Q: The target is the tRNA threonylcarbamoyladenosine biosynthesis protein TsaE, from Actinomycetota.

Target sequence: MHLEILSESPGMTIELGKNFSKILTGGDIIIFSGELGGGKTTFISGLAGGLGVRENLSSPSFTILNQYQAGKLKLVHIDFYRLDGIDEFDNIGLDDHIYDSSSVICIEWGEKIQEYIKKDYLNICFNYIIEDGDSINKRIITFNSSNSYWDKKLAKLKKVLARVDIKYI

Starting nanobody: QVQLQESGGGLVQPGGSLRLSCAASGTISRFYQMGWYRQAPGKERELVASIVGDDFTNYAESVEGRFTISRDNVKNTLYLQMNSLKPEDTAMYYCRDFSRLSWGQGTQVTVSS

Predicted complex (target, then binder):
């Protein structure tokens, strides 16, 4: 199942992340793909806010992994931008986080390790628009599922978006 | 500006194969998403397959195991290999660059005995 949304601003990207958080449960894994500066961390900051994270979320590009308390859930934010190997996957103990049923896991540049993730995951891809004069602020954001678990969750997301008048293509 | 031109459609018997091509003019980032959509008469356009970079692929359930999306960054070309074609695969097939809102003209695939 696939969803496509035009985001016209960073503020809309944050709002989309917040609304997406409404369908998340412990154990969920999301892989974030797309160009550097494409809105991945902006979306995740909205998602974190929707889960009840109070801290300002920053990209873990240097720290690799940050953890945030979100009520009964834990938000794990990982960035593989600077990493190139399976040794880094093992060194950060990713398996401990992946199999923790109280964690929501957000992985920027997660396509680098997709073959090592044994659970169902969702891909969210960020594409900036190059058609208009202010294209730096616009994104096509796609939600891409290849499994029945996330197909069902994306069907719930459609209902959430309809209630807040966020249009999808 | 990027222009997309689809080709490789045609009439084929059930169980046959086709390879669709989409030539792109202009510079393509290795990180941007591309895809193939299809639209049958009287139906909404649906995503068939997408690719991010060289090998991060996603498929509609109805085509998984039969269709393969790929790209050649040297030729600036997106492909859809379609095997074991069924009458239900009959549609206009469109190439999509997800950094743009515009669509190509499409290429017709007709699966008929």
């Amino acid at each position: 199942m696939h969803l496509e949304i035009l985001s016209e601003s960073p503020g809309m990207t944050i709002e989309l992340g917040k609304n997406f958080s409404k369908i998340l449960t412990g154990g969920d894994i999301i892989i974030f793909s797309g160009e550097l500066g494409g809105g991945k961390t902006t979306f995740i900051s909205g998602l974190a806010g929707g889960l009840g994270v109070r801290e300002n979320l920053s990209s873990p590009s240097f720290t690799i992994l940050n953890q945030y308390q979100a009520g009964k859930l834990k938000l794990v934010h990982i960035d593989f931008y600077r990493l190139d190997g399976i040794d880094e996957f093992d060194n950060i103990g990713l398996d401990d986080h992946i199999y923790d049923s109280s964690s929501v896991i957000c992985i920027e540049w997660g396509e680098k390790i997709q073959e090592y993730i044994k659970k169902d995951y969702l891909n969210i891809c960020f594409n900036y628009i190059i058609e208009d004069g202010d294209s730096i602020n616009k994104r096509i954001i796609t939600f891409n599922s290849s499994n029945s678990y996330w197909d069902k969750k994306l069907a719930k997301l459609k209902k959430v978006l309809a209630r807040v008048d966020i249009k999808y293509i | 500006q990027v222009q997309l031109q689809e080709s490789g459609g045609g009439l084929v018997q059930p169980g046959g194969s086709l390879r669709l091509s989409c030539a792109a003019s202009g510079t393509i980032s290795r990180f941007y998403q591309m895809g193939w959509y299809r639209q049958a008469p009287g139906k909404e356009r649906e995503l068939v397959a997408s690719i991010v970079g060289d090998d991060f692929t996603n498929y509609a359930e109805s085509v998984e195991g039969r269709f393969t999306i790929s790209r050649d960054n040297v030729k600036n070309t997106l492909y859809l290999q379609m095997n074991s074609l069924k009458p239900e695969d009959t549609a206009m097939y469109y190439c999509r660059d997800f950094s743009r809102l515009s669509w190509g003209q499409g290429t017709q695939v007709t699966v008929s005995s």

A: All structures and outcomes here are predictions from a structural model, plausible but unconfirmed by experiment.

Q: With each chain numbered sequentially, the first trial is S29N in the binder's CDR1, where Ser29 has no steady target contact. What happens?

A: Predicted affinity holds level. Asn29 hydrogen-bonds to the target's Glu35, apparently to little benefit, and the starting design remains the running best.

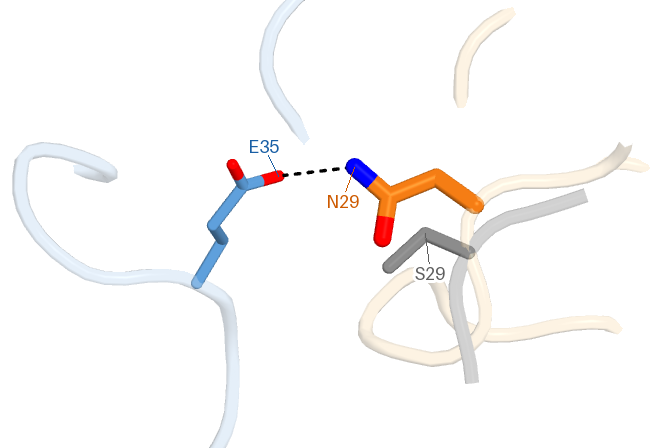
S29N beside the target's Glu35, with the old side chain in gray, the new in orange and target residues in blue. These views use one predicted model apiece and draw its polar contacts as dashes; only those that persist from model to model count as bonds in the text.

Q: What about Q33S, N58S and F98L together? In CDR1, Gln33 lies against the target's Cys125 and hydrogen-bonds to Asn127, Thr142 and Asn144. CDR2's Asn58 grazes His2, Asn144 and Ser145, while CDR3's Phe98 rests on Glu4, Asn127 and Thr142.

A: The binder is far less likely to bind, by the model, which cannot place it reliably. Smaller side chains probably leave gaps against the target's strands, though no single change can be blamed.

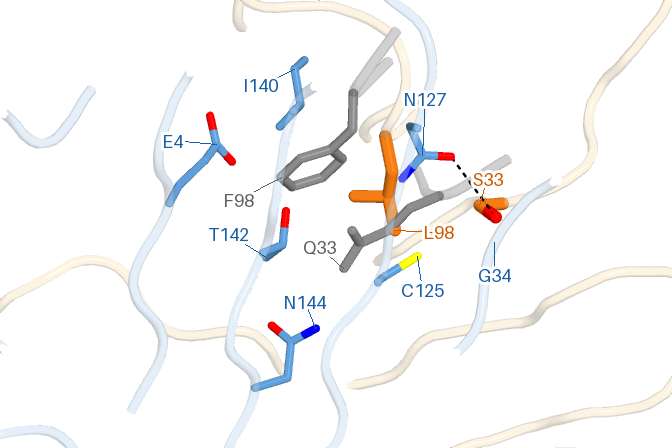
Q33S and F98L near the target's Glu4, Cys125, Asn127, Thr142 and Asn144.

Q: And Q33R alone, replacing that same hydrogen-bonding glutamine?

A: Predicted affinity falls sharply, and no dependable pose emerges. Glutamine's amide both donates and accepts hydrogen bonds; arginine's longer, charged side chain only donates, and probably fits this site poorly.

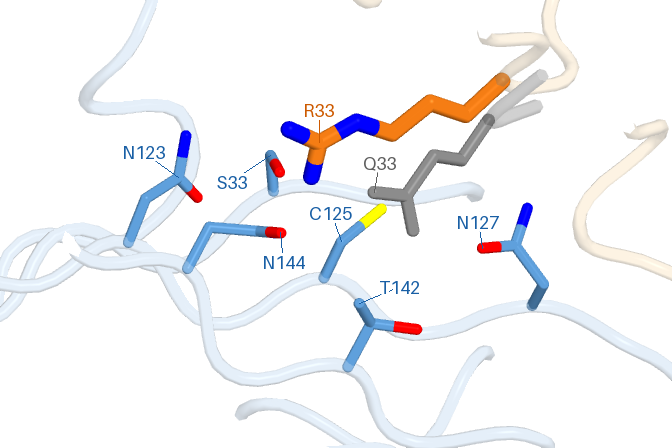
Q33R with the target's Cys125, Asn127, Thr142 and Asn144.

Q: In CDR2, Asp55 only brushes the target's Gln114. What does D55L do?

A: The modelled interface improves, making this the running best. Leu55 lightly touches Glu111, Gln114 and Glu115, while the binder's Gln33 loses its bond to Asn127. Removing a negative charge near two glutamates may explain the gain.

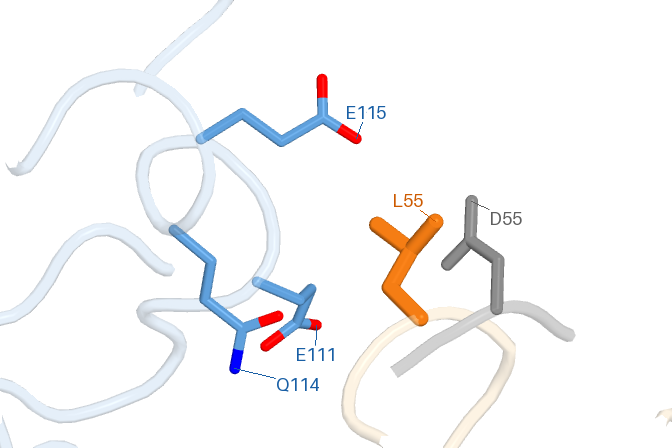
D55L beside the target's Glu111, Gln114 and Glu115.

Q: Next come Y32T, L55N and T57I. CDR1's Tyr32 leans on the target's Glu35, Leu55 has those light contacts, and CDR2's Thr57 skims Ser146.

A: Predicted affinity is about the same, so none is kept. Thr32 grazes Glu35 and Asn127, Asn55 Gln114, and Ile57 Ser146; the binder's Gln33 regains its Asn127 bond. Position 55 may simply prefer being uncharged, although the changes could offset one another.

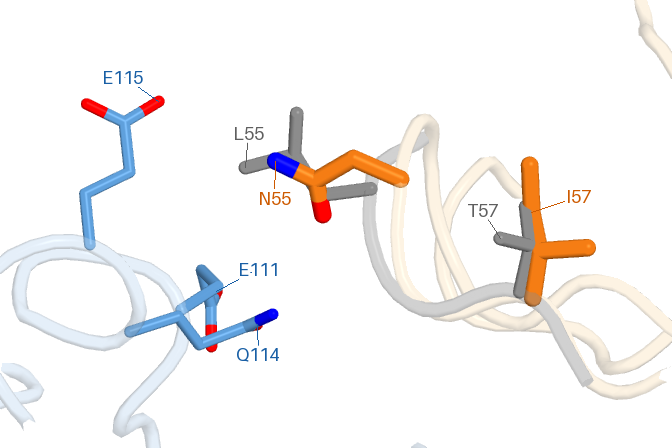
L55N and T57I, with the target's Glu111, Gln114 and Glu115.

Q: Phe98 now sits against the target's His2, Asn127 and Thr142. How does F98W fare?

A: The modelled interface is no better or worse, and phenylalanine stays. Trp98 keeps those contacts, reaches Ile140 and hydrogen-bonds to Glu4. The larger ring evidently fits, but why its extra contacts bring no gain is unclear.

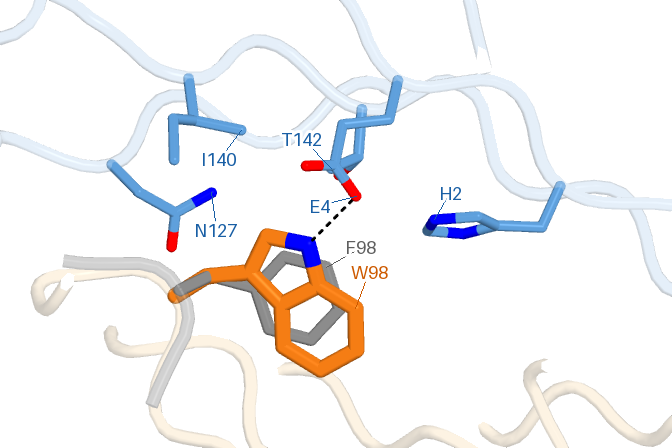
F98W among the target's His2, Glu4, Asn127, Ile140 and Thr142.

Q: CDR3's Arg96 forms a salt bridge with the target's Glu4. What follows from R96Y?

A: By the model, binding becomes much less likely, with no trustworthy placement. Tyrosine cannot supply the positive charge, which suggests that this pairing anchors the loop.

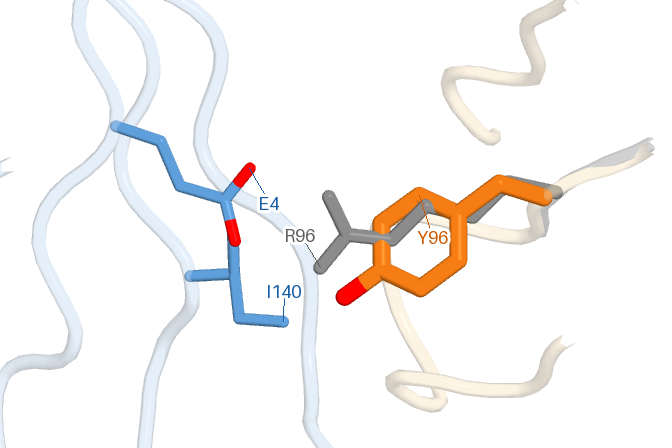
R96Y laid onto the earlier design's pose, with the target's Glu4 and Ile140.

Q: What of F56K in CDR2, where Phe56 covers the target's Tyr121, Asn123 and Asn144?

A: The modelled interface deteriorates badly, leaving the pose uncertain. Lysine probably covers this uncharged patch poorly and pays to bury its charge.

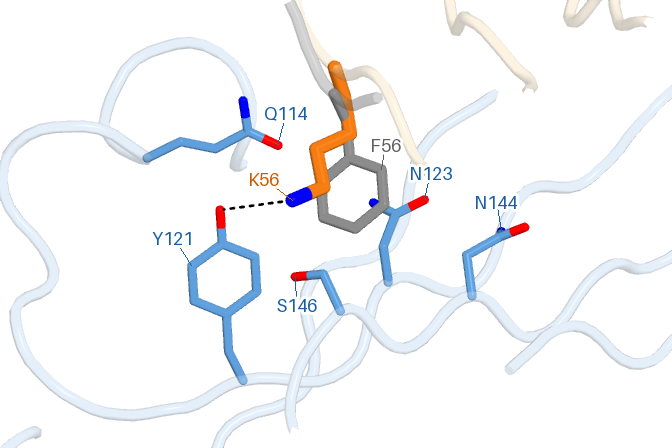
F56K near the target's Tyr121, Asn123 and Asn144.

Q: Suppose Y32N, F56I and F98W come together. The old residues touch the target's Glu35, that uncharged patch, and His2, Asn127 and Thr142, respectively.

A: Predicted affinity rises, and all three join the running best. Asn32 settles against Asn127, Ile56 against Glu111 and Asn123, and Trp98 again adds Ile140 and the Glu4 bond. The binder's Asn58 also gains a hydrogen bond to Ser146. F98W alone makes no difference, so the benefit presumably needs at least one of the other changes.

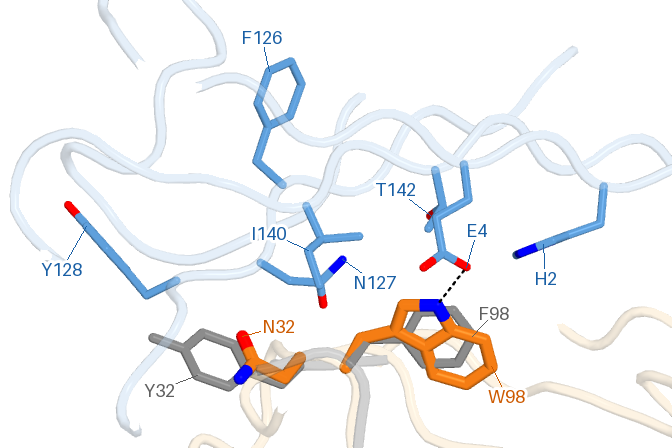
F98W and Y32N, with the target's His2, Glu4, Asn127, Ile140 and Thr142.

Q: CDR1's Phe31 nestles against the target's Gly34, Glu35 and Trp109. What is the effect of F31R?

A: The binder is less likely to bind, by the model. Arg31 keeps Gly34 and Trp109 but loses Glu35 despite their opposite charges, and the binder's Ile56 leaves Glu111. A flat, nonpolar ring seems to suit this loop surface better.

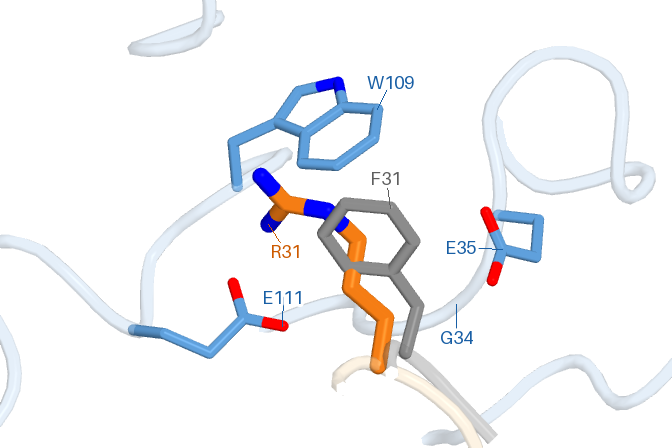
F31R with the target's Gly34, Glu35, Trp109 and Glu111.

Q: In CDR3, Leu101 touches the target's Ile129, and its backbone hydrogen-bonds to Glu131. What about L101N?

A: Predicted affinity falls. Asn101 gives up both contacts and meets Ile140 instead. The binder's Asn58 gains a bond to Met1's backbone, but Phe31 loses Gly34, Gln33 its backbone bond to Asn127, and Ile56 Glu111. Leucine's hydrophobic contact may help seat the whole binder.

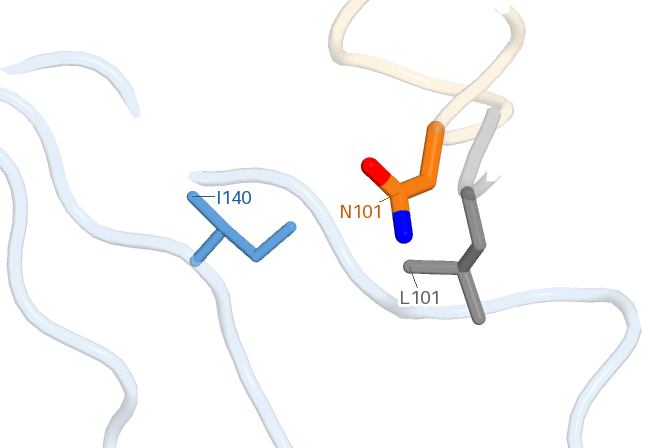
L101N beside the target's Ile140, with the old binder laid onto the new pose.

Q: CDR2's Ser50 hardly reaches the target's Asn144. How does S50K turn out?

A: There is a steep drop in predicted affinity. Lys50 contacts His2 and hydrogen-bonds to Asn144, while the binder's Gln33 gains Cys125 and Ile56 gains Gln114. However, Phe31 loses Gly34 and Glu35, and Gln33 its backbone bond to Asn127. The long side chain may push the binder out of position.

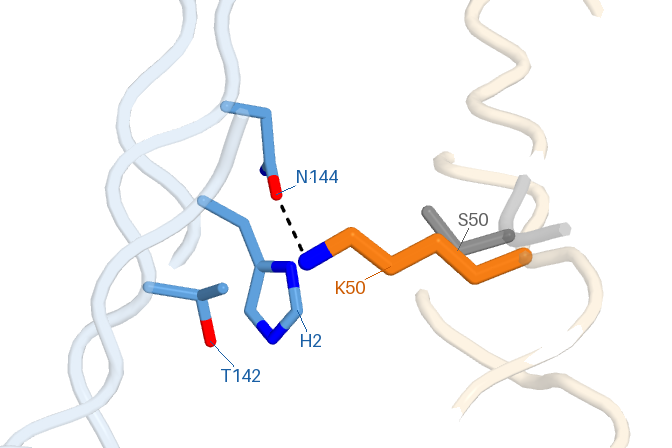
S50K with the target's His2, Thr142 and Asn144.

Q: CDR3's Arg100 lies along the target's Glu131. What does R100L bring?

A: The modelled interface improves, and the change enters the running best. Leu100 touches Ile130 as well as Glu131. Arginine forms no salt bridge here, so hydrophobic contact with the isoleucine is plausibly worth more than the charge.

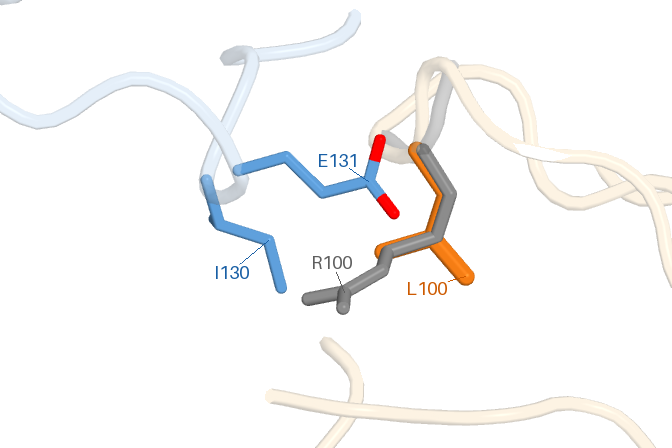
R100L against the target's Ile130 and Glu131.

Q: Consider S99D, L100E and L101D. Ser99 pairs backbone to backbone with the target's Ile130, and the leucines cover Ile129, Ile130 and Glu131, with Leu101's backbone bonded to Glu131.

A: The model rates binding far less likely and finds no convincing pose. The acidic side chains probably repel Glu131 and suit the isoleucines poorly, though their separate effects are unknown.

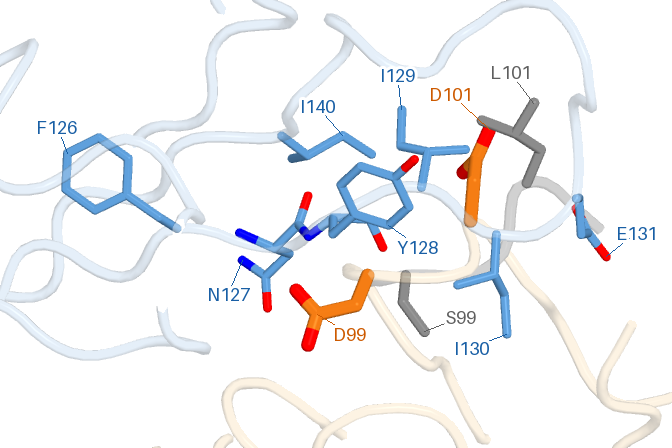
S99D and L101D laid onto the earlier design's pose, near the target's Ile129, Ile130 and Glu131.

Q: And F31N, with Phe31 still on the target's Gly34, Glu35 and Trp109?

A: Predicted affinity falls, so phenylalanine stays. Asn31 retains only Trp109, probably being too small and polar to cover the patch.

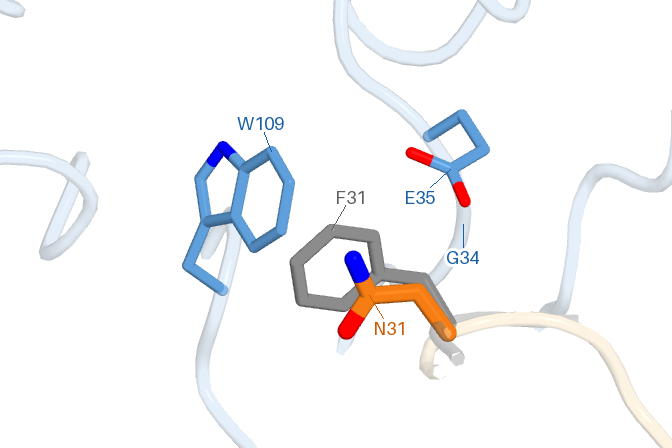
F31N with the target's Gly34, Glu35 and Trp109.

Q: Which design is best overall?

A: The one carrying Y32N, D55L, F56I, F98W and R100L, whose modelled interface is confidently placed and much better than the starting one.

Final sequence: QVQLQESGGGLVQPGGSLRLSCAASGTISRFNQMGWYRQAPGKERELVASIVGDLITNYAESVEGRFTISRDNVKNTLYLQMNSLKPEDTAMYYCRDWSLLSWGQGTQVTVSS

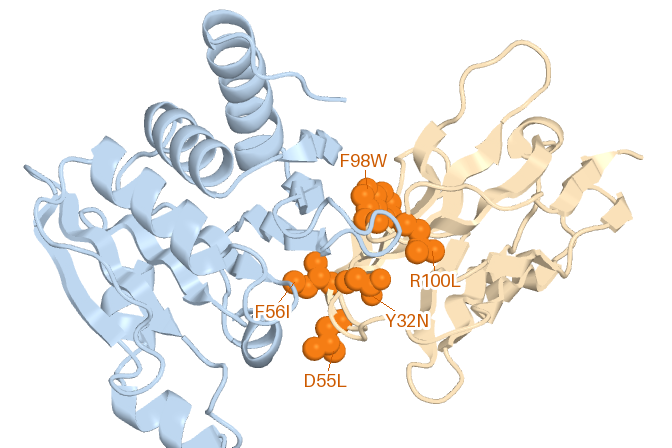
The final complex, with the target in pale blue, the binder in pale orange and side chains that differ from the start as orange spheres.

Q: What does this target want from a binder?

A: Against the target's strands, the predictions favor Gln33 hydrogen-bonding to Thr142 and Asn144, positive Arg96 paired with Glu4, and an aromatic ring at binder position 98. At the target's loops, they favor Phe31 over Gly34, Glu35 and Trp109, and leucines at 100 and 101 along Ile129 to Glu131, supported by backbone hydrogen bonds from binder residues 99 and 101. Near the target's Glu111 and Asn123, they favor an uncharged residue at 55 and a hydrophobic one at 56.

They argue against arginine at binder position 33, lysine at 50 or 56, polar replacements for Phe31 or Leu101, losing Arg96, and an acidic stretch facing the target's Glu131.